Target: DinB-like domain-containing protein from Chloroflexota, MSIRGDQDQPSPEEVERYKRVFQAAWMAFDRAVKAAEGRQLRKGPRGGGRELAGILEHVAGADLSYLSSLGWKVKPSSNVDLPEQFDFIRSEILKGIDAAAGGQLPAVGPKGGKKWPLRFFARYATWHVVDHTWEIEDRIL

Starting nanobody, numbered sequentially from its first residue: QVQLQESGGGLVQAGGSLRLSCAASGSSVSYDVMGWYRQAPGKQREFVAISFMGRRREAGSVKGRFTISRDNAKNTVYLQMNSLEPEDTAVYYCNVLDSEGEYWGQGTQVTVSA

Predicted starting complex, target first:
């Protein structure tokens, strides 16, 4: 759901703020991942729940999907390890933010549908990262 | 640079309530990742609650009893603790993460007697 103002072009100050918000979310996620390394994660009531590697893969895939919805297309590489893939994706997020703020992205999203406004992308993608930060931290045994 | 000051801890009987506060000074924390953690004697520090950009989550062990909230105008985060149990006895810590670092408060003791 769009929030009021999501369709407006952001100021340079808002753009820098979104970048700082992403970086804070990434630091929180990385801290949770580091705390969980070598530890088991509690399973759900029905024995479900992703292992840590699965959570990482899910977050990486989701970020790529959100970038595509923003109109910033990247080609993921299967030839690099997961930390290097995160570094790449995060660099592309920062570039995508700049491109969106500068009016440099297509008017329509992938497959001809709606393109995500930058403010919506920033809120949704950072919320998703922090949701999985909560999942990891809550599940550490 | 952010400095954090917790308050509101104390001694309470089981079934009671407490409200913890964490006032941030030095800079605004409205876009930061803020949370509460606790450490009981002889245990590792554990996650209690987290707040980010209008969203909040509480740990499963306290869900329905504890609620994190924010007052951005006062630069303060709260933890409302209801239906307290002796197992909630711990030092409670406020935590902030921003793009530049991690900040912790000094901790406030919560003791729940049977």

All structures and effects reported here were computed by a structure prediction model, not measured, and real binding may differ.

## Design 1: Tyr31Ile, Ile50Leu and Ser99Thr

Three binder loops were changed at once. In the starting nanobody, which served as the first template, Tyr31 in CDR1 packed against target Arg17 and Val21. Ile50 in CDR2 rested on target Trp134, and Ser99 in CDR3 lay against target Arg20 and Gln23. Tyr31Ile removed an aromatic ring, while the other two changes were modest in size.

The combination was computed to be strongly unfavorable, and the template was kept. The model gave no reliable placement for the new side chains, so their contacts could not be compared. Loss of the Tyr31 ring may have contributed, but the three changes could not be separated.

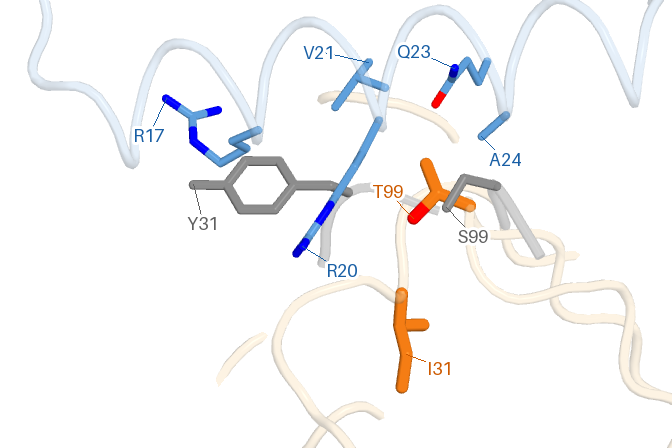
Close-up of Tyr31Ile and Ser99Thr, with old side chains in gray, new ones in orange and target residues Arg17, Arg20, Val21, Gln23 and Ala24 in blue. Here and below, any dashes link polar atoms that lie close in one sampled model; the discussion ignores those that don't recur across predictions.

## Design 2: Tyr31Ala, Leu97Ser and Gly101Asp

Tyr31 was changed again, this time to the much smaller alanine. In CDR3, Leu97 packed on target Met27, Ala28 and the side chain of Arg31, and it was replaced by the small, polar serine. Gly101, also in CDR3, made only slight contact with target Met27 and became a charged aspartate.

This design was computed to be strongly unfavorable, leaving the template unchanged. No dependable interface was predicted. A plausible reason is that alanine and serine offered less nonpolar surface than the residues they replaced, although the effect of Gly101Asp could not be told apart from theirs.

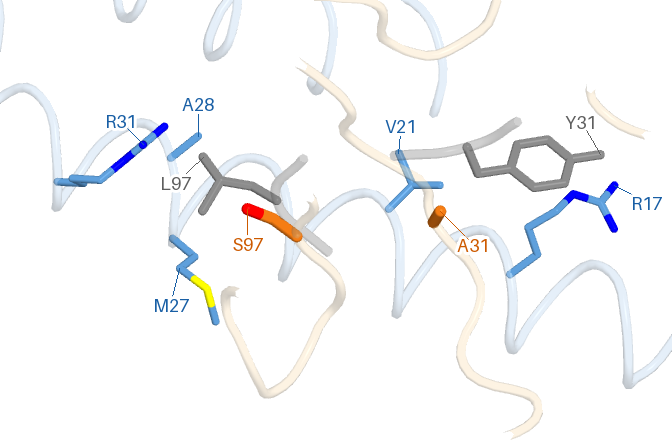
Close-up of Tyr31Ala and Leu97Ser with target residues Arg17, Val21, Met27, Ala28 and Arg31.

## Design 3: Val33Ile, Ile50Leu and Phe52Tyr

These changes fell in the nonpolar part of the interface. Val33 in CDR1 packed on target Ala24 and Ala28, and Ile50 on target Trp134. Phe52 in CDR2 had the broadest packing of the three, touching target Val21, Ala25, Thr126, Trp127 and Val130. Val33Ile added bulk, Ile50Leu altered the side chain's branching, and Phe52Tyr added a hydroxyl group.

Together they were computed to be strongly unfavorable, so the template stayed as it was. The binder's position was too uncertain for new contacts to be assigned. Extra bulk or polarity in a mostly nonpolar area may have been poorly tolerated, but no single change could be held responsible.

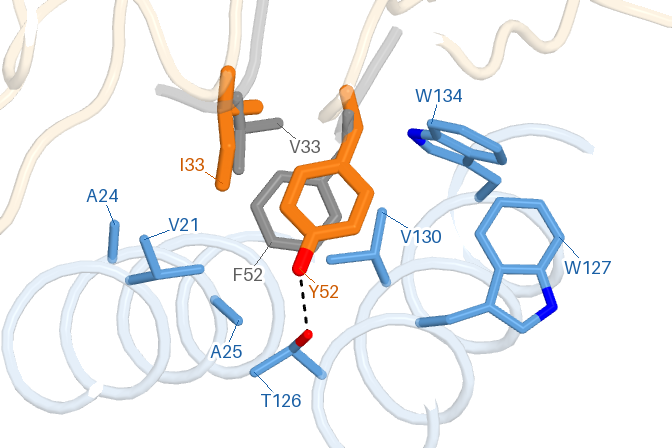
Close-up of Val33Ile and Phe52Tyr with target residues Val21, Ala24, Ala25, Thr126, Trp127, Val130 and Trp134.

## Design 4: Met53Leu, Arg57Lys and Glu102Asp

Each change here kept the general character of the side chain. Met53 in CDR2 packed on target Val21, and its backbone hydrogen-bonded to target Trp127. Arg57, also in CDR2, formed a salt bridge with target Asp131 and packed on Trp134. Glu102 in CDR3 packed on target Arg31 and formed a salt bridge with it.

The design was computed to be strongly favorable and became the new template. Leu53 kept the earlier contacts and added packing on target Trp127. Lys57 still packed on Trp134, though without the salt bridge to Asp131, and Asp102 preserved both interactions with Arg31. Unchanged Tyr31 lost its packing on Arg17 and Val21. The added nonpolar contact at Leu53 may have helped, but the contacts did not fully explain the size of the gain, and the three changes were not isolated.

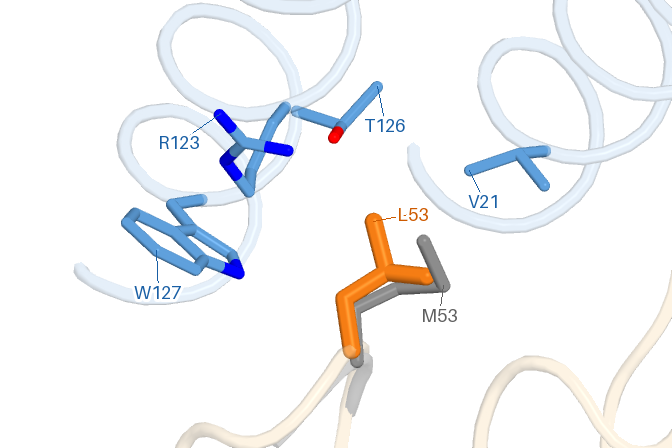
Close-up of Met53Leu with target residues Val21, Arg123, Thr126 and Trp127.

## Design 5: Asp32Glu and Asn95Gln

Both changes lengthened a side chain while keeping its chemical type. Asp32 in CDR1 packed on target Val21 and Ala24. Asn95 in CDR3 hydrogen-bonded to target Arg31.

The pair was computed to be strongly unfavorable, and the template was retained. The predicted complex was not reliable enough to show what Glu32 or Gln95 touched. Since charge and polarity were conserved, the added length may have been the difficulty at one or both positions.

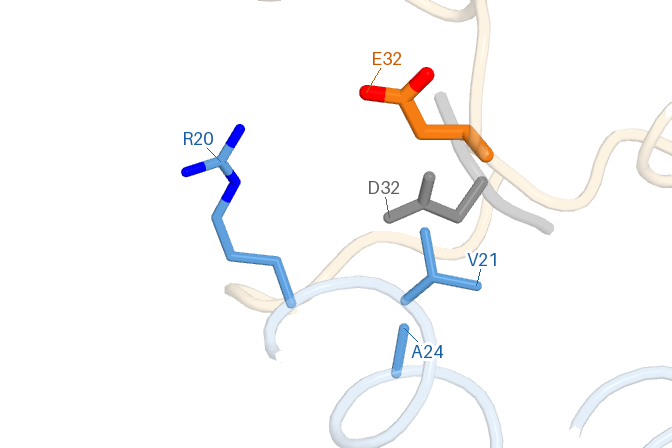
Close-up of Asp32Glu with target residues Arg20, Val21 and Ala24.

## Design 6: Arg55Ser, Lys57Phe and Asp102Phe

All three changes removed a charged side chain. In the template, Arg55 in CDR2 packed on target Trp127, Lys57 packed on target Trp134, and Asp102 packed on and formed a salt bridge with target Arg31.

This combination was computed to be strongly unfavorable and was not carried forward. The nanobody shifted to a different pose, in which Ser55 had only a marginal contact with target Arg123 and Phe57 lay against target Met1. Phe102 packed on target Val130, Thr133 and Trp134. Losing the negative charge opposite Arg31 probably weakened the original arrangement, but the other two changes may have contributed as well.

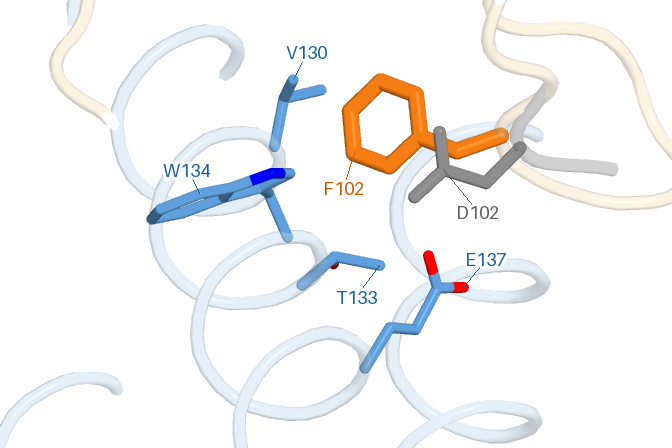
Close-up of Asp102Phe, with the old binder laid onto the new pose, and target residues Val130, Thr133, Trp134 and Glu137.

## Design 7: Phe52Tyr, Arg55Gly and Leu97Gly

Two of these changes removed whole side chains. Phe52 packed on target Val21, Thr126, Trp127 and Val130 in the template. Arg55 packed on Trp127, and Leu97 on target Ala24, Met27 and Ala28.

The design was computed to be plainly unfavorable, and the template remained in place. The binder again took up another pose. Tyr52 now packed on target Gly61 and Leu64, Gly55 had no lasting contact, and the backbone of Gly97 hydrogen-bonded to target Arg50. Glycine cannot supply the side-chain packing of arginine or leucine, which may explain part of the loss.

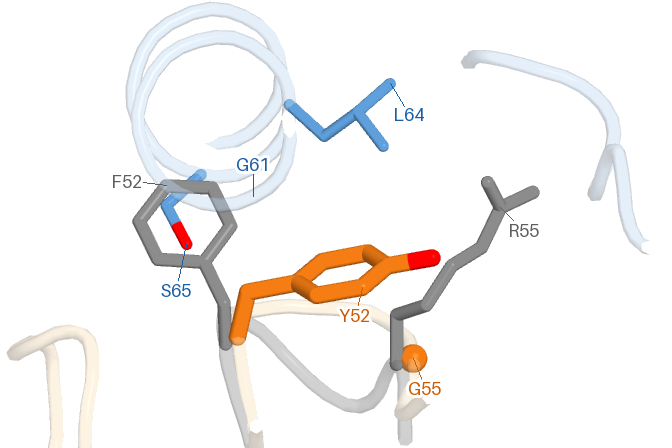
Close-up of Phe52Tyr and Arg55Gly, with the old binder laid onto the new pose, and target residues Gly61, Leu64 and Ser65.

## Design 8: Phe52Tyr

This design isolated the change at position 52. The template's Phe52 packed on target Val21, Thr126, Trp127 and Val130, and tyrosine kept the aromatic ring while adding a hydroxyl group.

On its own, the change was computed to be strongly unfavorable. The template did not change. No trustworthy contacts were predicted for Tyr52, so the cause could not be seen directly. The likeliest explanation is that the added polar group suited this largely nonpolar patch poorly.

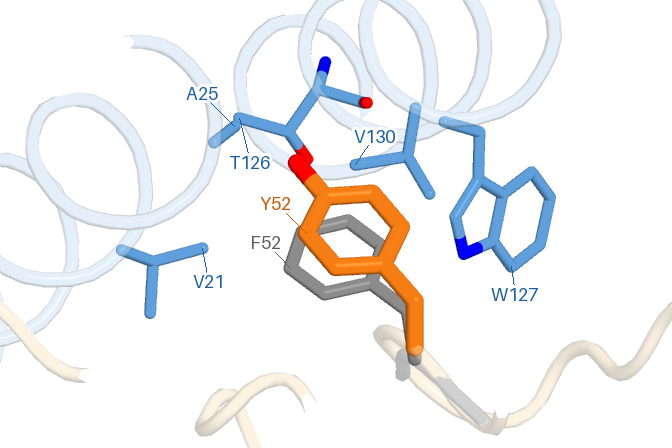
Close-up of Phe52Tyr, with the variant laid onto the earlier design's pose, and target residues Val21, Ala25, Thr126, Trp127 and Val130.

## Design 9: Phe52Tyr, Leu97Tyr and Asp102Glu

The position 52 change was now joined by two in CDR3. Phe52 packed on target Val21, Thr126, Trp127 and Val130, while Leu97 packed on Ala24, Met27 and Ala28. Asp102 packed on and formed a salt bridge with Arg31. Leu97Tyr introduced a larger, aromatic side chain, and Asp102Glu kept the negative charge but lengthened its carrier.

The set was computed to be strongly unfavorable, and the template was kept. The model could not place the changed residues with confidence. Phe52Tyr had given a result of this kind alone, so its added hydroxyl group may account for much of the effect. The contributions of Tyr97 and Glu102 stayed unknown.

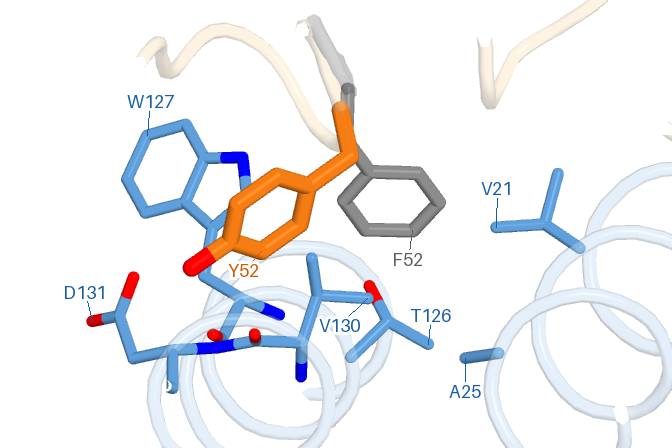
Close-up of Phe52Tyr, with the variant laid onto the earlier design's pose, and target residues Val21, Ala25, Thr126, Trp127, Val130 and Asp131.

## Design 10: Phe52Leu, Asn95Ile and Leu97Tyr

Here Phe52, with its packing on target Val21, Thr126, Trp127 and Val130, was replaced by a nonpolar residue without an aromatic ring. Asn95, which hydrogen-bonded to target Arg31, became nonpolar isoleucine. Leu97, packed on target Ala24, Met27 and Ala28, became tyrosine.

These changes were computed to be strongly unfavorable together, and none was adopted. Their new contacts could not be determined. Isoleucine's side chain cannot form a hydrogen bond, so the link to Arg31 may have been lost, but the data did not separate this from the other two changes.

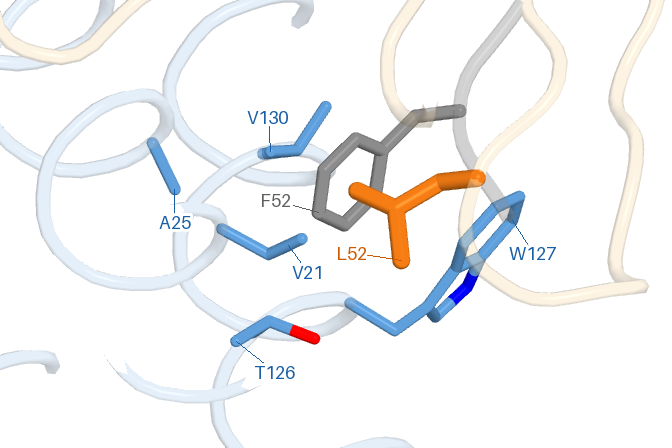
Close-up of Phe52Leu with target residues Val21, Ala25, Thr126, Trp127 and Val130.

## Design 11: Tyr31Asp

Position 31 in CDR1 was changed alone. Tyr31 had no lasting contact with the target in the template, and the change replaced its aromatic ring with a smaller, negatively charged side chain.

It was computed to be plainly favorable, and Asp31 entered the template. The new residue packed on target Arg17 and Val21 and formed a salt bridge with Arg17, while Leu53 lost its packing on Val21. Attraction between opposite charges at Asp31 and Arg17 is the probable source of the gain.

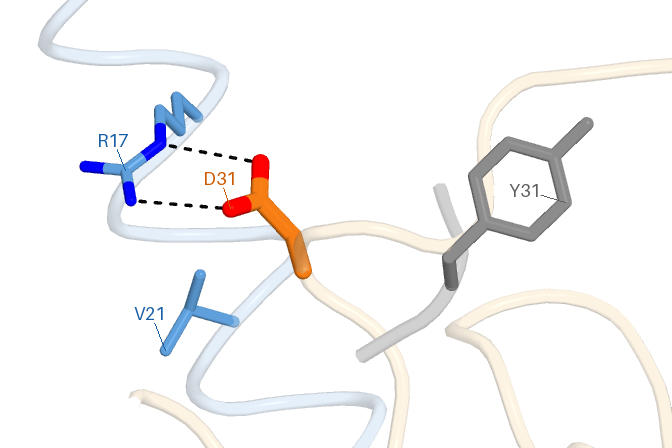
Close-up of Tyr31Asp, with the old binder laid onto the new pose, and target residues Arg17 and Val21.

## Design 12: Arg56Gly and Glu100Val

Neither original residue had a steady contact with the target. Arg56 in CDR2 lost its charged side chain altogether, and Glu100 in CDR3 was exchanged for a small, nonpolar valine.

The pair was computed to be plainly favorable, and both changes were carried forward. Gly56 still lacked a steady contact, and Val100 only grazed target Met27. Such small differences in contact did not explain the improvement, nor could it be assigned to either change.

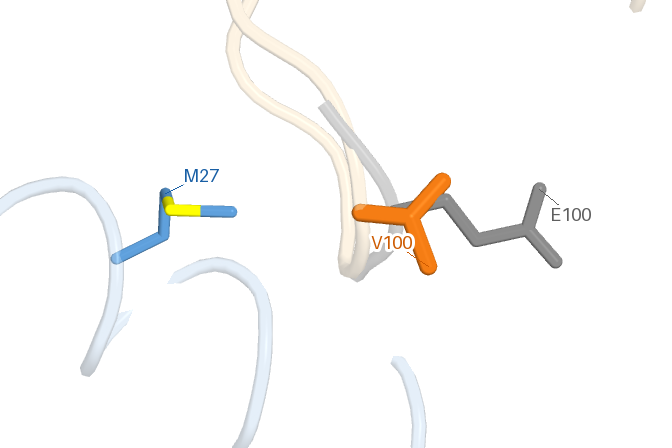
Close-up of Glu100Val with target residue Met27.

## Design 13: Leu53Ile

This single change swapped one nonpolar side chain for another of the same size but different branching. In the template at this stage, Leu53 packed on target Arg123, and its backbone hydrogen-bonded to the same residue.

The change was computed to be neutral, and the template kept Leu53. Ile53 still packed on Arg123, but the backbone hydrogen bond was no longer present, and Ser99 lost its packing on target Arg20. The similar size and polarity of the two residues may explain why the overall effect was so small.

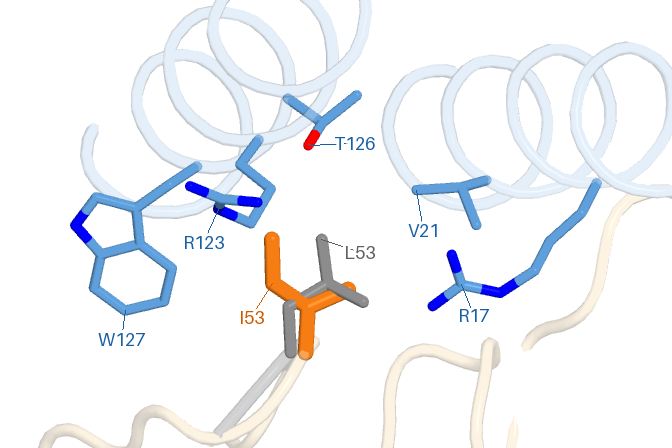
Close-up of Leu53Ile with target residues Arg17, Val21, Arg123, Thr126 and Trp127.

## Design 14: Arg55Lys and Asp98Thr

Arg55 packed on target Trp127, and its replacement kept the positive charge. Asp98 in CDR3 had only slight contact with target Gln23, Ala24 and Met27, and the change to threonine removed its negative charge.

Taken together, the changes were computed to make no clear difference, so the template was left as it was. Lys55 still packed on Trp127, and Thr98 had the same slight contacts as Asp98. This conserved pattern fits the neutral result, though opposing effects could not be excluded.

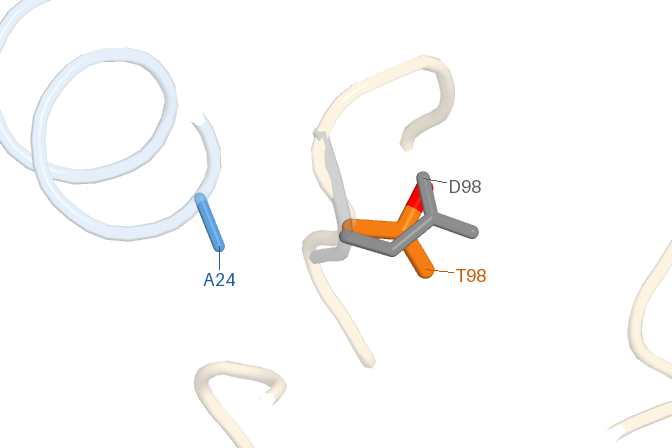
Close-up of Asp98Thr with target residue Ala24.

## Design 15: Lys57Phe

At position 57 in CDR2, the template's lysine formed a salt bridge with target Asp131 and packed on Trp134. Phenylalanine offered an aromatic ring but no charge.

The change was computed to be strongly unfavorable, and Lys57 was retained. Phe57 could not be placed reliably. Loss of the positive charge that faced Asp131 is a likely reason, since an uncharged ring cannot replace a salt bridge.

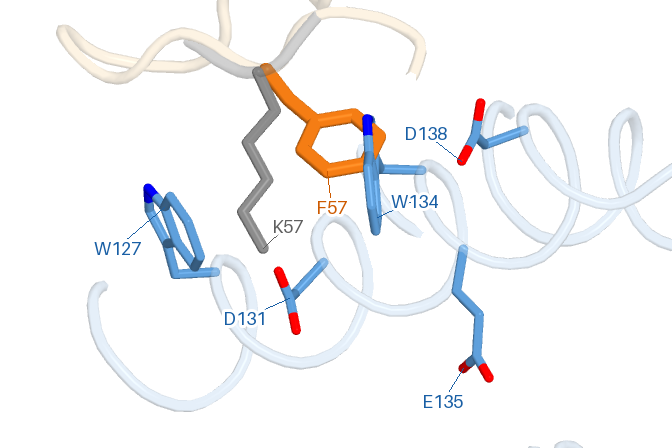
Close-up of Lys57Phe, with the variant laid onto the earlier design's pose, and target residues Trp127, Asp131, Trp134, Glu135 and Asp138.

## Design 16: Asp31Leu and Leu97Arg

These changes removed a charge from CDR1 and added one to CDR3. Asp31 packed on target Arg17 and Val21 and formed a salt bridge with Arg17. Leu97 packed on target Met27, Ala28 and Arg31.

The design was computed to be plainly unfavorable and did not replace the template. Leu31 kept the packing but not the salt bridge. Arg97 kept its neighbors and gained a salt bridge with target Glu137, but it also brought a positive charge close to Arg31. Elsewhere, Leu53 regained packing on Val21, and Ser99 lost its contact with Arg20. The lost attraction at position 31 and the new repulsion near Arg31 may both have mattered.

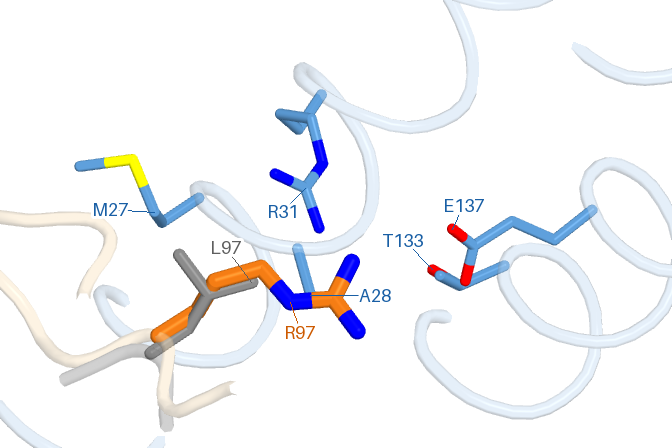
Close-up of Leu97Arg with target residues Met27, Ala28, Arg31, Thr133 and Glu137.

## Design 17: Lys57Trp and Gly101Val

Lys57, with its salt bridge to target Asp131 and packing on Trp134, was replaced by the large, uncharged tryptophan. Gly101, which made slight contact with target Met27, gained a nonpolar side chain.

The pair was computed to be strongly unfavorable, and the template stood. No dependable contacts were predicted for either new residue. Loss of the positive charge at position 57 may again have been important, though Gly101Val could also have contributed.

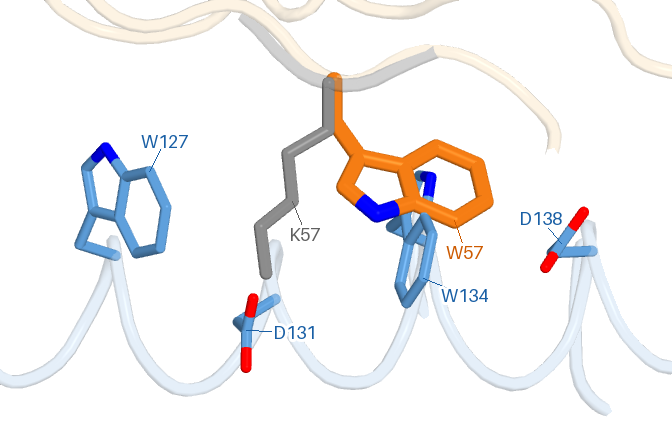
Close-up of Lys57Trp, with the variant laid onto the earlier design's pose, and target residues Trp127, Asp131, Trp134 and Asp138.

## Best design

Design 12 remained the best of the series and was computed to be strongly favorable relative to the starting nanobody. It carried Tyr31Asp, Met53Leu, Arg56Gly, Arg57Lys, Glu100Val and Glu102Asp.

Final nanobody: QVQLQESGGGLVQAGGSLRLSCAASGSSVSDDVMGWYRQAPGKQREFVAISFLGRGKEAGSVKGRFTISRDNAKNTVYLQMNSLEPEDTAVYYCNVLDSVGDYWGQGTQVTVSA

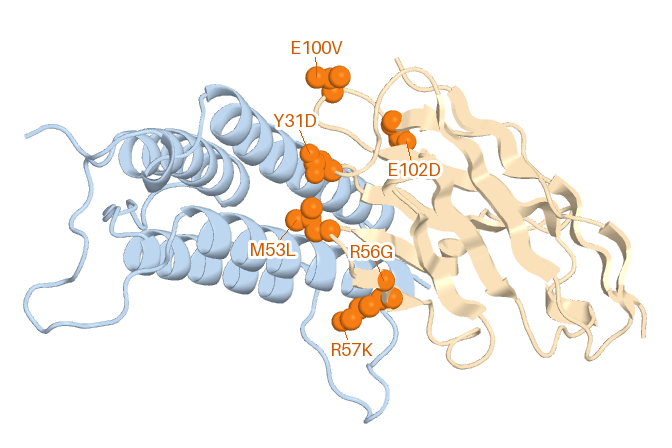
The whole final complex, with the target in pale blue, the binder in pale orange and the side chains that differ from the starting nanobody shown as orange spheres.

## What this target wants from a binder

The predictions favored a nonpolar center surrounded by well-matched charges. Phe52 was the clearest nonpolar anchor, packing on target Val21, Ala25, Thr126 and Val130 in the final design. Tyrosine there was strongly unfavorable even alone, while leucine was tried only alongside other changes. Val33, Ile50 and Leu97 completed the nonpolar surface. Their replacements always came in combinations, so keeping them was the cautious choice rather than a proven need. Position 53 accepted leucine or isoleucine with little difference.

Around this center, the predictions favored an acidic residue at position 31, facing target Arg17, and a positive one at position 57, near Asp131 and Trp134. Phenylalanine at position 57 was strongly unfavorable on its own. An acidic residue at position 102 suited target Arg31. Aspartate served there in the best design, but its advantage over glutamate was never isolated. Asn95 also hydrogen-bonded to Arg31, and the designs that replaced it fared poorly, always with other changes present. At position 55, a long, positively charged side chain maintained packing on Trp127.

The changes to avoid were added polarity at position 52, loss of positive charge at position 57 and, more tentatively, a positive charge at position 97 close to Arg31. Positions 56 and 100 had little contact with the target, yet changing them together was favorable, so residues at the edge of the interface also deserved attention.